Mutating a nanobody against a Synechococcus DUF309 domain-containing protein

Target, the DUF309 domain-containing protein from Synechococcus: MAACPDVALASALALFAQEDWYACHDALEELWQESPESRRRPLHTLVQVAVAMVHWQQGNRRGATLLWGEAVARLSHCRDELDGVDLVHLNEQGRRWLRFLQASPGGTVPPPPRLCRPAGSEPRKAD

Starting nanobody, numbered sequentially along the chain: AVQLQASGGGFVQPGGSLRLSCAASGFLFKNAAMGWFRQAPGKEREFVSAIGNPFGITYYADSVKGRFTISRDNSKNTVYLQMNSLRAEDTATYYCAAAEGWADLENDEEPEYYWGQGTQVTVSS

The two are predicted to dock like this:
């Protein structure tokens, strides 16, 4: 039996946080293949974000632009979250990346994308 | 060999329309993100529009939103850019481009991107 979706997603998100974009896209793609239809669109979008960042790491600025453009457009039509991941916040980061990628070279590179909890749902602090 | 053949450019008056086409071969078209970039003389190449795989989701630069429409026909391996309400500032060489998406990656292989020769669009009285 395939791994529980919560565990498999947590593993992929850890790779995302480590900025291991290639490994992240592999993990998300595998999860996408095993997921019901209701989860496939947001998962596909996360795959495309990871692949956009692979292109960026290779110096493929225009490739990164195309994949980020697709990702941002998908996020504009997605639900606000997937399993505690704030997709609205990801979309804000994606629009910042697109602005940077479309600008002249030599500008300040945005921070790597990060996945956060939705607004109004704060991370539990350690006691 | 990968080929991206952009065509359909020409001279048009302000307010006019043109439809650009980009025929692709040599890669798995339906799994690639496709798009258009443009470059005016003396300016940097700028993003115009993208259309994703396999679901056809579109994205547009703010400067063309509402006037340009990107589409793709996977049976013909072709992407289109319908340009309406053209303005003088749309004058540029337009380039078609492709980037490998999630389904094209293999173990240890880097994703590729491709672009072809441009087609000239001139908007002038």
């Amino acid at each position: 039996m395939a791994a529980c979706p919560d565990v498999a997603l947590a593993s992929a998100l850890a790779l995302f946080a480590q900025e291991d974009w290639y490994a992240c896209h592999d993990a998300l793609e595998e999860l996408w293949q095993e997921s019901p239809e209701s989860r496939r669109r947001p998962l596909h979008t996360l795959v495309q974000v990871a692949v956009a960042m692979v292109h960026w790491q290779q110096g493929n600025r225009r490739g990164a632009t195309l994949l980020w453009g697709e990702a941002v457009a998908r996020l504009s039509h997605c639900r606000d979250e997937l399993d505690g991941v704030d997709l609205v916040h990801l979309n804000e980061q994606g629009r910042r990346w697109l602005r940077f990628l479309q600008a002249s070279p030599g500008g300040t590179v945005p921070p790597p994308p990060r996945l956060c909890r939705p607004a109004g749902s704060e991370p539990r602090k350690a006691d | 060999a990968v080929q991206l053949q952009a065509s359909g450019g020409g001279f048009v008056q302000p307010g006019g329309s043109l439809r650009l086409s980009c025929a692709a071969s040599g890669f798995l078209f339906k799994n690639a993100a496709m798009g258009w970039f443009r470059q005016a003389p003396g300016k940097e190449r700028e993003f115009v529009s993208a259309i994703g795989n396999p679901f056809g989701i579109t994205y547009y630069a703010d400067s063309v939103k509402g006037r340009f429409t990107i589409s793709r026909d996977n049976s013909k391996n072709t992407v289109y850019l319908q340009m309406n309400s053209l303005r003088a500032e749309d004058t540029a060489t337009y380039y078609c481009a492709a980037a490998e998406g999630w389904a094209d990656l293999e173990n240890d292989e880097e994703p590729e991107y491709y672009w072809g020769q441009g087609t000239q669009v001139t908007v002038s009285s």

All structures and changes in binding described here are computed predictions, not measurements.

1. The candidate p.Trp102Leu + p.Pro111Thr is expected to be a weaker binder than the start, which remains the running best. In the binder's CDR3, Trp102 lies against target Glu29, Trp32, His44 and Val47 and hydrogen-bonds to His44, while Pro111 rests on target Val54 and His55. The mutant cannot be placed reliably, so its contacts are unknown. Losing either the broad indole ring or proline's rigidity could be responsible.

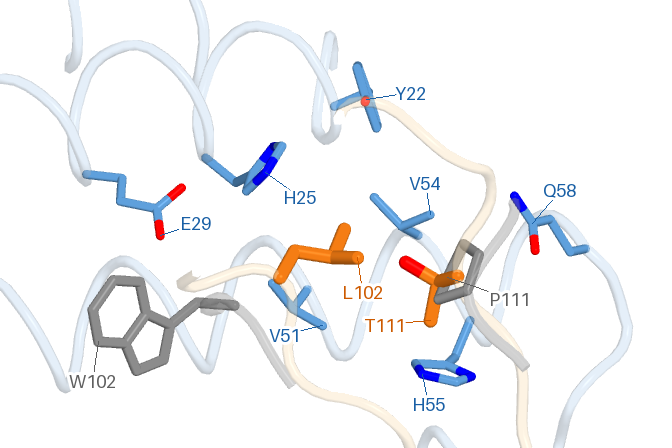
p.Trp102Leu + p.Pro111Thr near target Glu29, Val54 and His55, with old side chains gray, new ones orange and target residues blue. These views use one predicted model apiece and draw its polar contacts as dashes; only those that persist from model to model count as bonds in the text.

2. At the same positions, p.Trp102Phe + p.Pro111Lys is predicted to impair binding severely. Phenylalanine is aromatic but lacks tryptophan's hydrogen-bond donor, and lysine brings a flexible, charged chain to where proline meets target Val54. With no dependable model of the complex, neither change can be singled out.

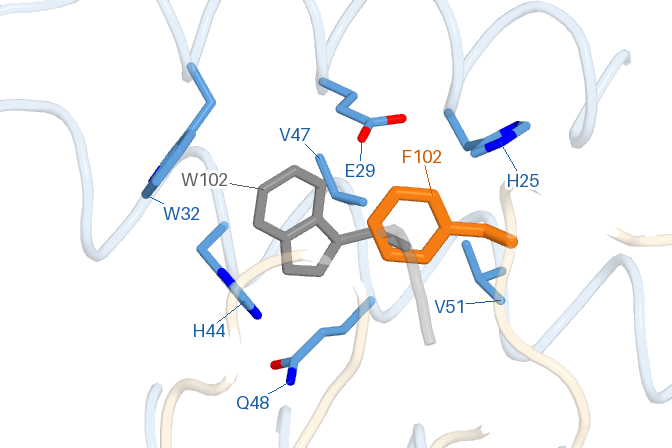
p.Trp102Phe with target Glu29, Trp32, His44 and Val47.

3. The pair p.Ala33Gly + p.Gly52Ala is disfavored by the calculation. It removes the CDR1 methyl group that touches target Leu66 and Leu67, and adds one in CDR2, where Gly52 only grazes target Glu70. The resulting geometry is uncertain, but lost hydrophobic contact and new crowding are both plausible costs.

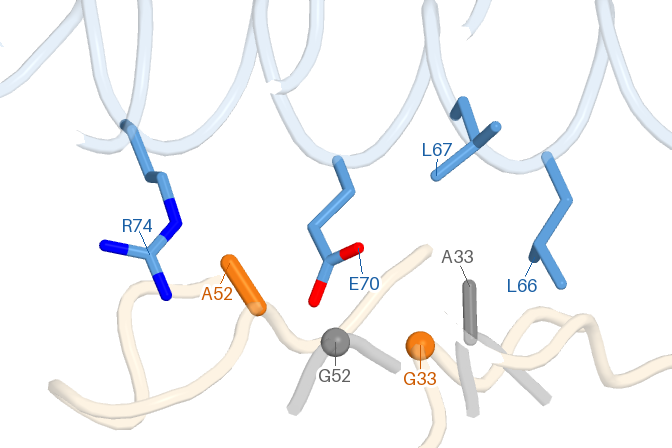
p.Ala33Gly + p.Gly52Ala with target Leu66, Leu67 and Glu70.

4. With p.Gly35Ile + p.Tyr59Met, the nanobody is expected to be a much weaker binder. Gly35 in CDR1 brushes target Leu66, and Tyr59 in CDR2 lies across target Gly69, Ala73 and Leu98. No trustworthy arrangement emerges for the mutant. Isoleucine may be too bulky for a glycine site, and methionine may be a poor substitute for a flat ring.

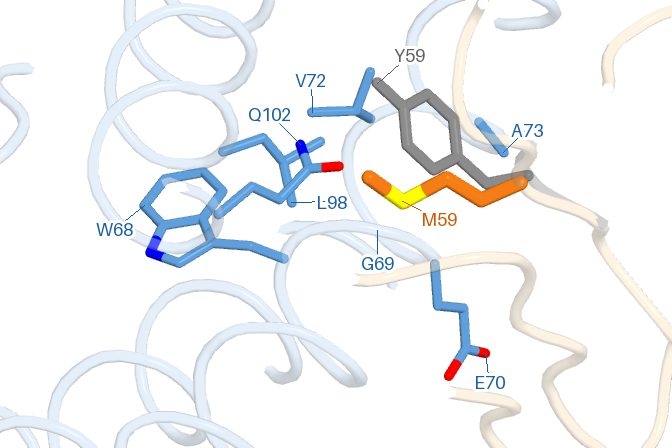
p.Tyr59Met, laid onto the earlier design's pose, with target Gly69, Ala73 and Leu98.

5. The combination p.Ala50Ile + p.Gly101Trp is predicted to be harmful. Ala50 in CDR2 sits on target Leu66, while Gly101 in CDR3 skims target Gln48, Val51 and Leu67. Larger hydrophobic groups help only where there is room, and these may not fit, although the mutant's placement is too uncertain to show it.

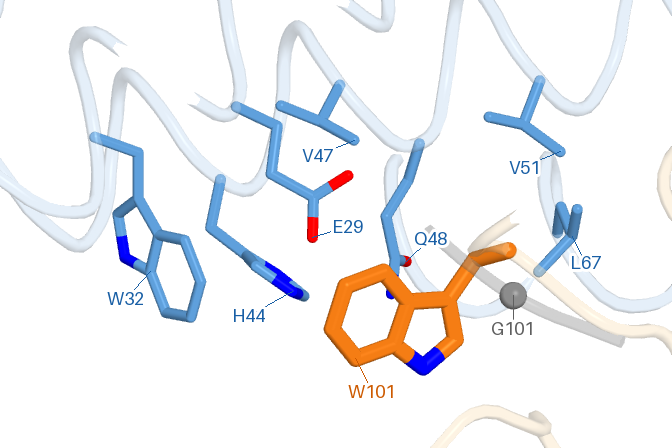
p.Gly101Trp with target Gln48, Val51 and Leu67.

6. The mutation p.Tyr113Phe is predicted to improve binding and becomes the running best. Without its hydroxyl, this CDR3 ring keeps target Asn60 and Gly63 and also reaches Arg62. Elsewhere, binder Phe47 gains target Leu66 and binder Tyr59 hydrogen-bonds to target Gln102, while binder Phe37 and Arg45 lose their packing against target Thr65 and Arg62, respectively. The less polar ring may let the nanobody settle differently, perhaps easing repulsion between the two arginines.

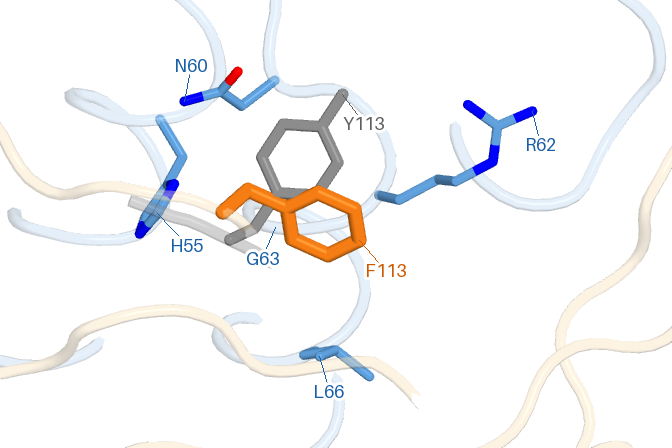
p.Tyr113Phe with target Asn60, Arg62 and Gly63.

7. Added to the Phe113 design, p.Pro54Arg is predicted to impair binding. In CDR2, proline touches target His44. Arginine keeps that contact and extends to target Trp32, but brings its positive charge close to target Arg40. The repulsion may outweigh the extra packing.

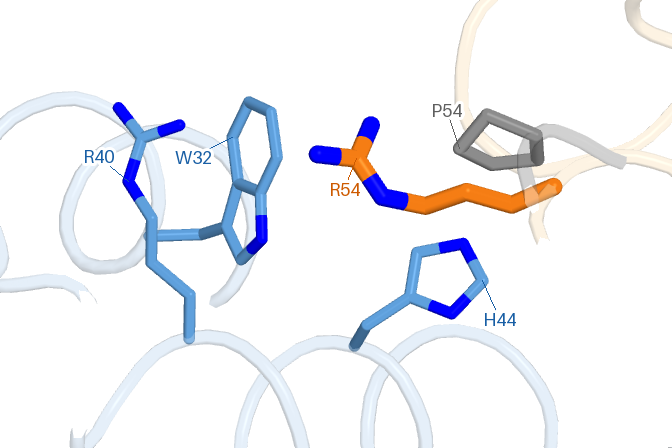
p.Pro54Arg with target Trp32, Arg40 and His44.

8. The candidate p.Tyr59Ile is expected to be a weaker binder than the running best. Isoleucine retains target Gly69 but gives up Ala73, Leu98 and the hydrogen bond to Gln102. A short, branched side chain apparently cannot span the surface that tyrosine covers.

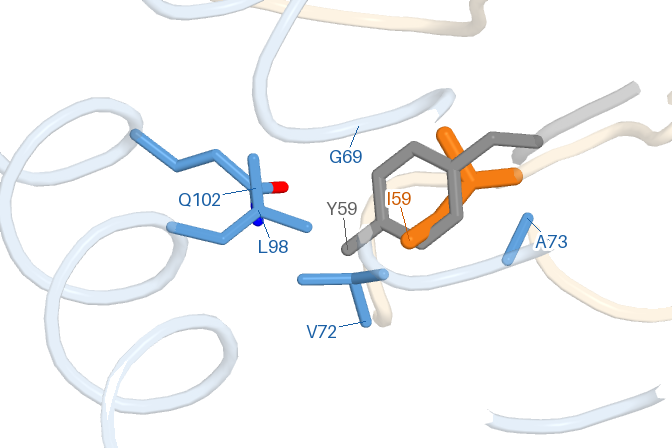
p.Tyr59Ile with target Gly69, Ala73, Leu98 and Gln102.

9. The CDR2 pair p.Pro54Arg + p.Ile57Asp is strongly favored by the calculation, and both mutations join Phe113 in the running best. Binder Ile57 lies against target Glu70, Ala73 and Arg74, a largely charged patch, whereas Asp57 forms a salt bridge with Arg74. Binder Arg54 again meets target Trp32 and His44, now without the close approach to Arg40. The gain comes despite some lost contacts, including the hydrogen bond from binder Tyr59 to target Gln102. Comparison with candidate 7 credits Asp57 in this background, probably through charge pairing, but leaves open whether Arg54 helps alongside it.

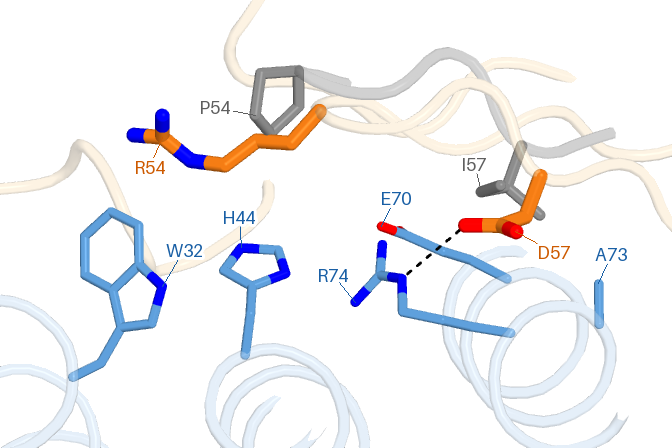
p.Pro54Arg + p.Ile57Asp with target Trp32, His44 and Arg74.

10. Together, p.Phe55Tyr + p.Ala103Lys are predicted to be helpful, and both are carried forward. In CDR2, Tyr55 preserves the ring's contacts with target Arg41, His44 and Arg74 and adds a hydrogen bond to target Trp32. In CDR3, Lys103 has only marginal contact with target Glu29, as alanine does. The hydrogen bond is a plausible explanation, but neither mutation is tested alone.

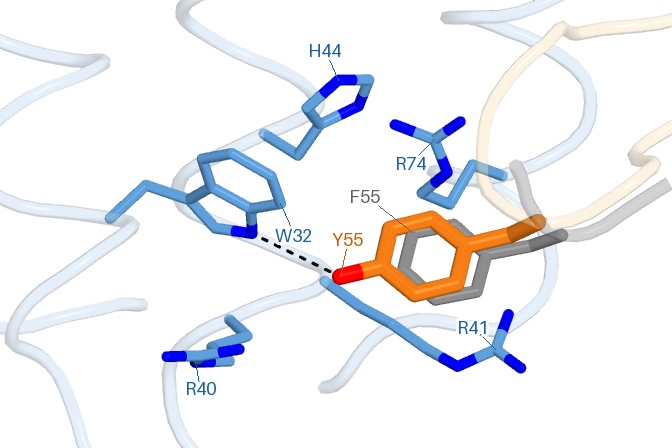
p.Phe55Tyr with target Trp32, Arg41, His44 and Arg74.

11. The mutation p.Tyr59Asn is predicted to be very harmful. Asparagine stays against target Gly69 but loses Leu98, and a new contact between binder Glu44 and target Pro105 does not compensate. Tyr59 has no hydrogen bond to target Gln102 in the running best, so this result and candidate 8 suggest that the ring's reach and packing are what matter.

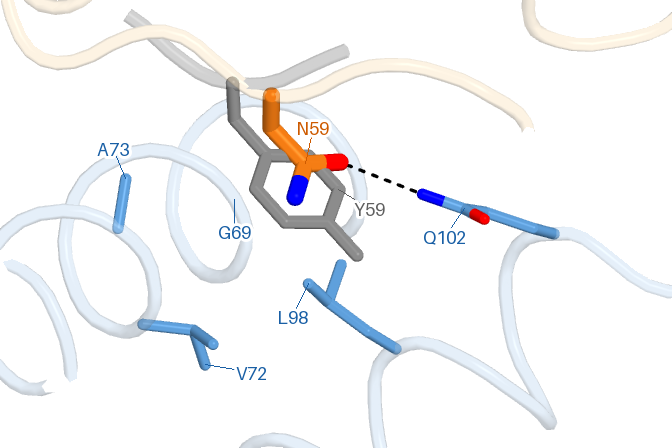
p.Tyr59Asn with target Gly69, Ala73 and Leu98.

12. In CDR3, p.Trp102Tyr + p.Glu106Ala is predicted to be harmless but no improvement, so the running best stands. Binder Trp102 by now lies against target His25, Glu29, Val47 and Val51. Tyrosine keeps His25 and Val51 and exchanges the others for target Tyr22 and Val54, which may be an even trade. Neither glutamate nor alanine at binder position 106 makes lasting contact with the target.

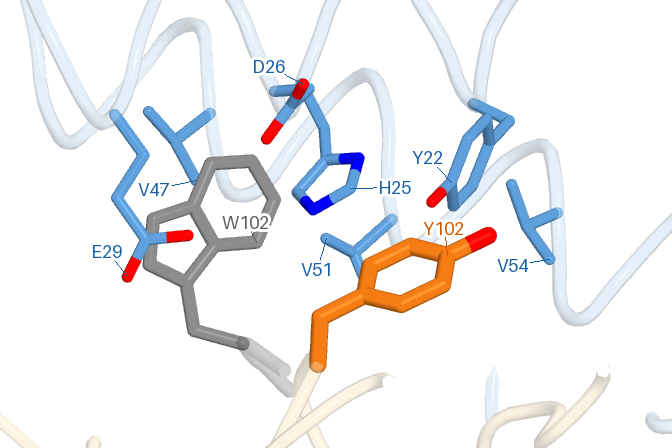
p.Trp102Tyr with target Tyr22, His25, Val51 and Val54.

13. The candidate p.Thr58Asp is expected to bind about as well as the running best and is not kept. Either side chain at this CDR2 position merely grazes target Ala73. Unlike its neighbor Asp57, the new aspartate forms no salt bridge, which may explain why its charge adds nothing.

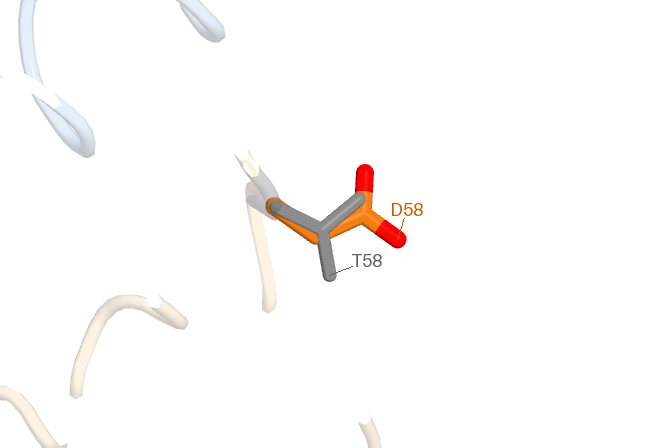
p.Thr58Asp, with no target residue close enough to be drawn.

14. The pair p.Tyr55Gly + p.Glu112Tyr is predicted to impair binding greatly. Glycine removes the side chain that hydrogen-bonds to target Trp32 and rests against Arg41, His44 and Arg74. Binder Glu112 in CDR3 has only slight contact with target His55. Losing the ring could well be costly, but the mutations come together and the complex cannot be modelled with confidence.

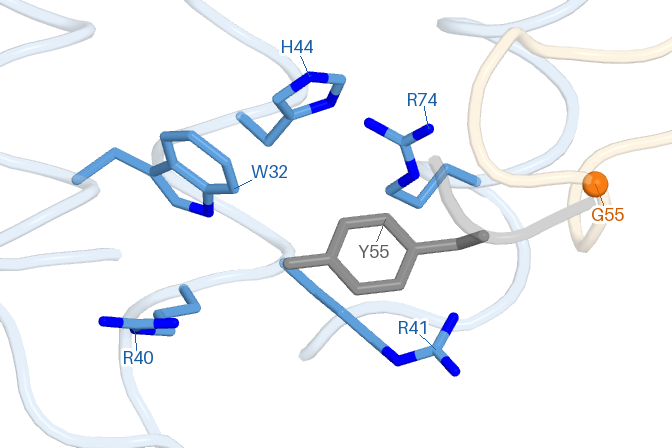
p.Tyr55Gly, laid onto the earlier design's pose, with target Trp32, Arg41, His44 and Arg74.

15. The combination p.Gly52Asn + p.Ala97Phe is strongly disfavored by the calculation. Gly52 in CDR2 and Ala97 in CDR3 lightly touch target Glu70 and Leu66, respectively, and the mutant yields no reliable contacts to compare. As in candidate 3, enlarging a small residue may crowd the interface or distort a loop.

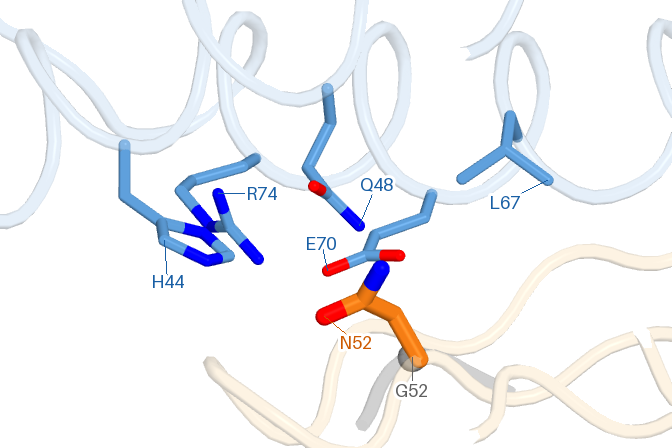
p.Gly52Asn, laid onto the earlier design's pose, with target Leu67, Glu70 and Arg74.

The overall best is candidate 10, which carries p.Pro54Arg + p.Phe55Tyr + p.Ile57Asp + p.Ala103Lys + p.Tyr113Phe and is expected to be a much stronger binder than the start.

Its sequence: AVQLQASGGGFVQPGGSLRLSCAASGFLFKNAAMGWFRQAPGKEREFVSAIGNRYGDTYYADSVKGRFTISRDNSKNTVYLQMNSLRAEDTATYYCAAAEGWKDLENDEEPEFYWGQGTQVTVSS

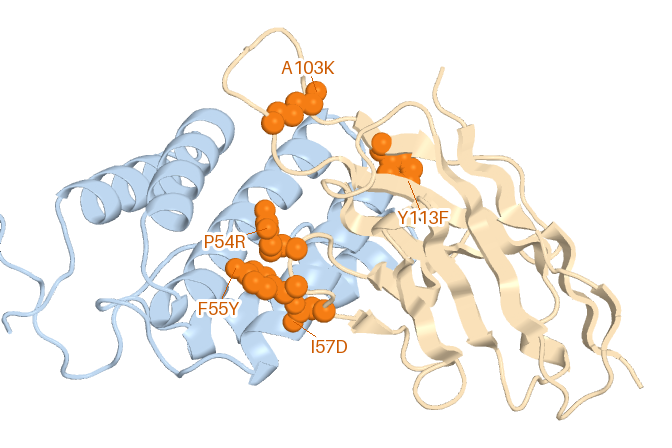
The whole final complex, with the target pale blue, the binder pale orange and side chains that differ from the start as orange spheres.

Against this largely helical site, the predictions favor a CDR2 that combines charge pairing with aromatic packing: aspartate at 57 opposite target Arg74, tyrosine at 55 reaching target Trp32, and tyrosine at 59 spanning target Gly69 and Leu98. In CDR3, they favor phenylalanine at 113 beside target Arg62 and a large ring at 102 near target His25 and Val51, where tryptophan and tyrosine both appear acceptable. Binder Pro111 is best left against target Val54 and His55, although its role is never isolated.

The predictions disfavor shortening binder Tyr59, or introducing Arg54 near target Arg40 without Asp57. Candidates that strip the side chain from binder position 55, or enlarge the small residues at 35, 50, 52, 97 or 101, also fare poorly. That evidence comes from paired mutations, but it suggests keeping the contacting rings large and the small residues around them small.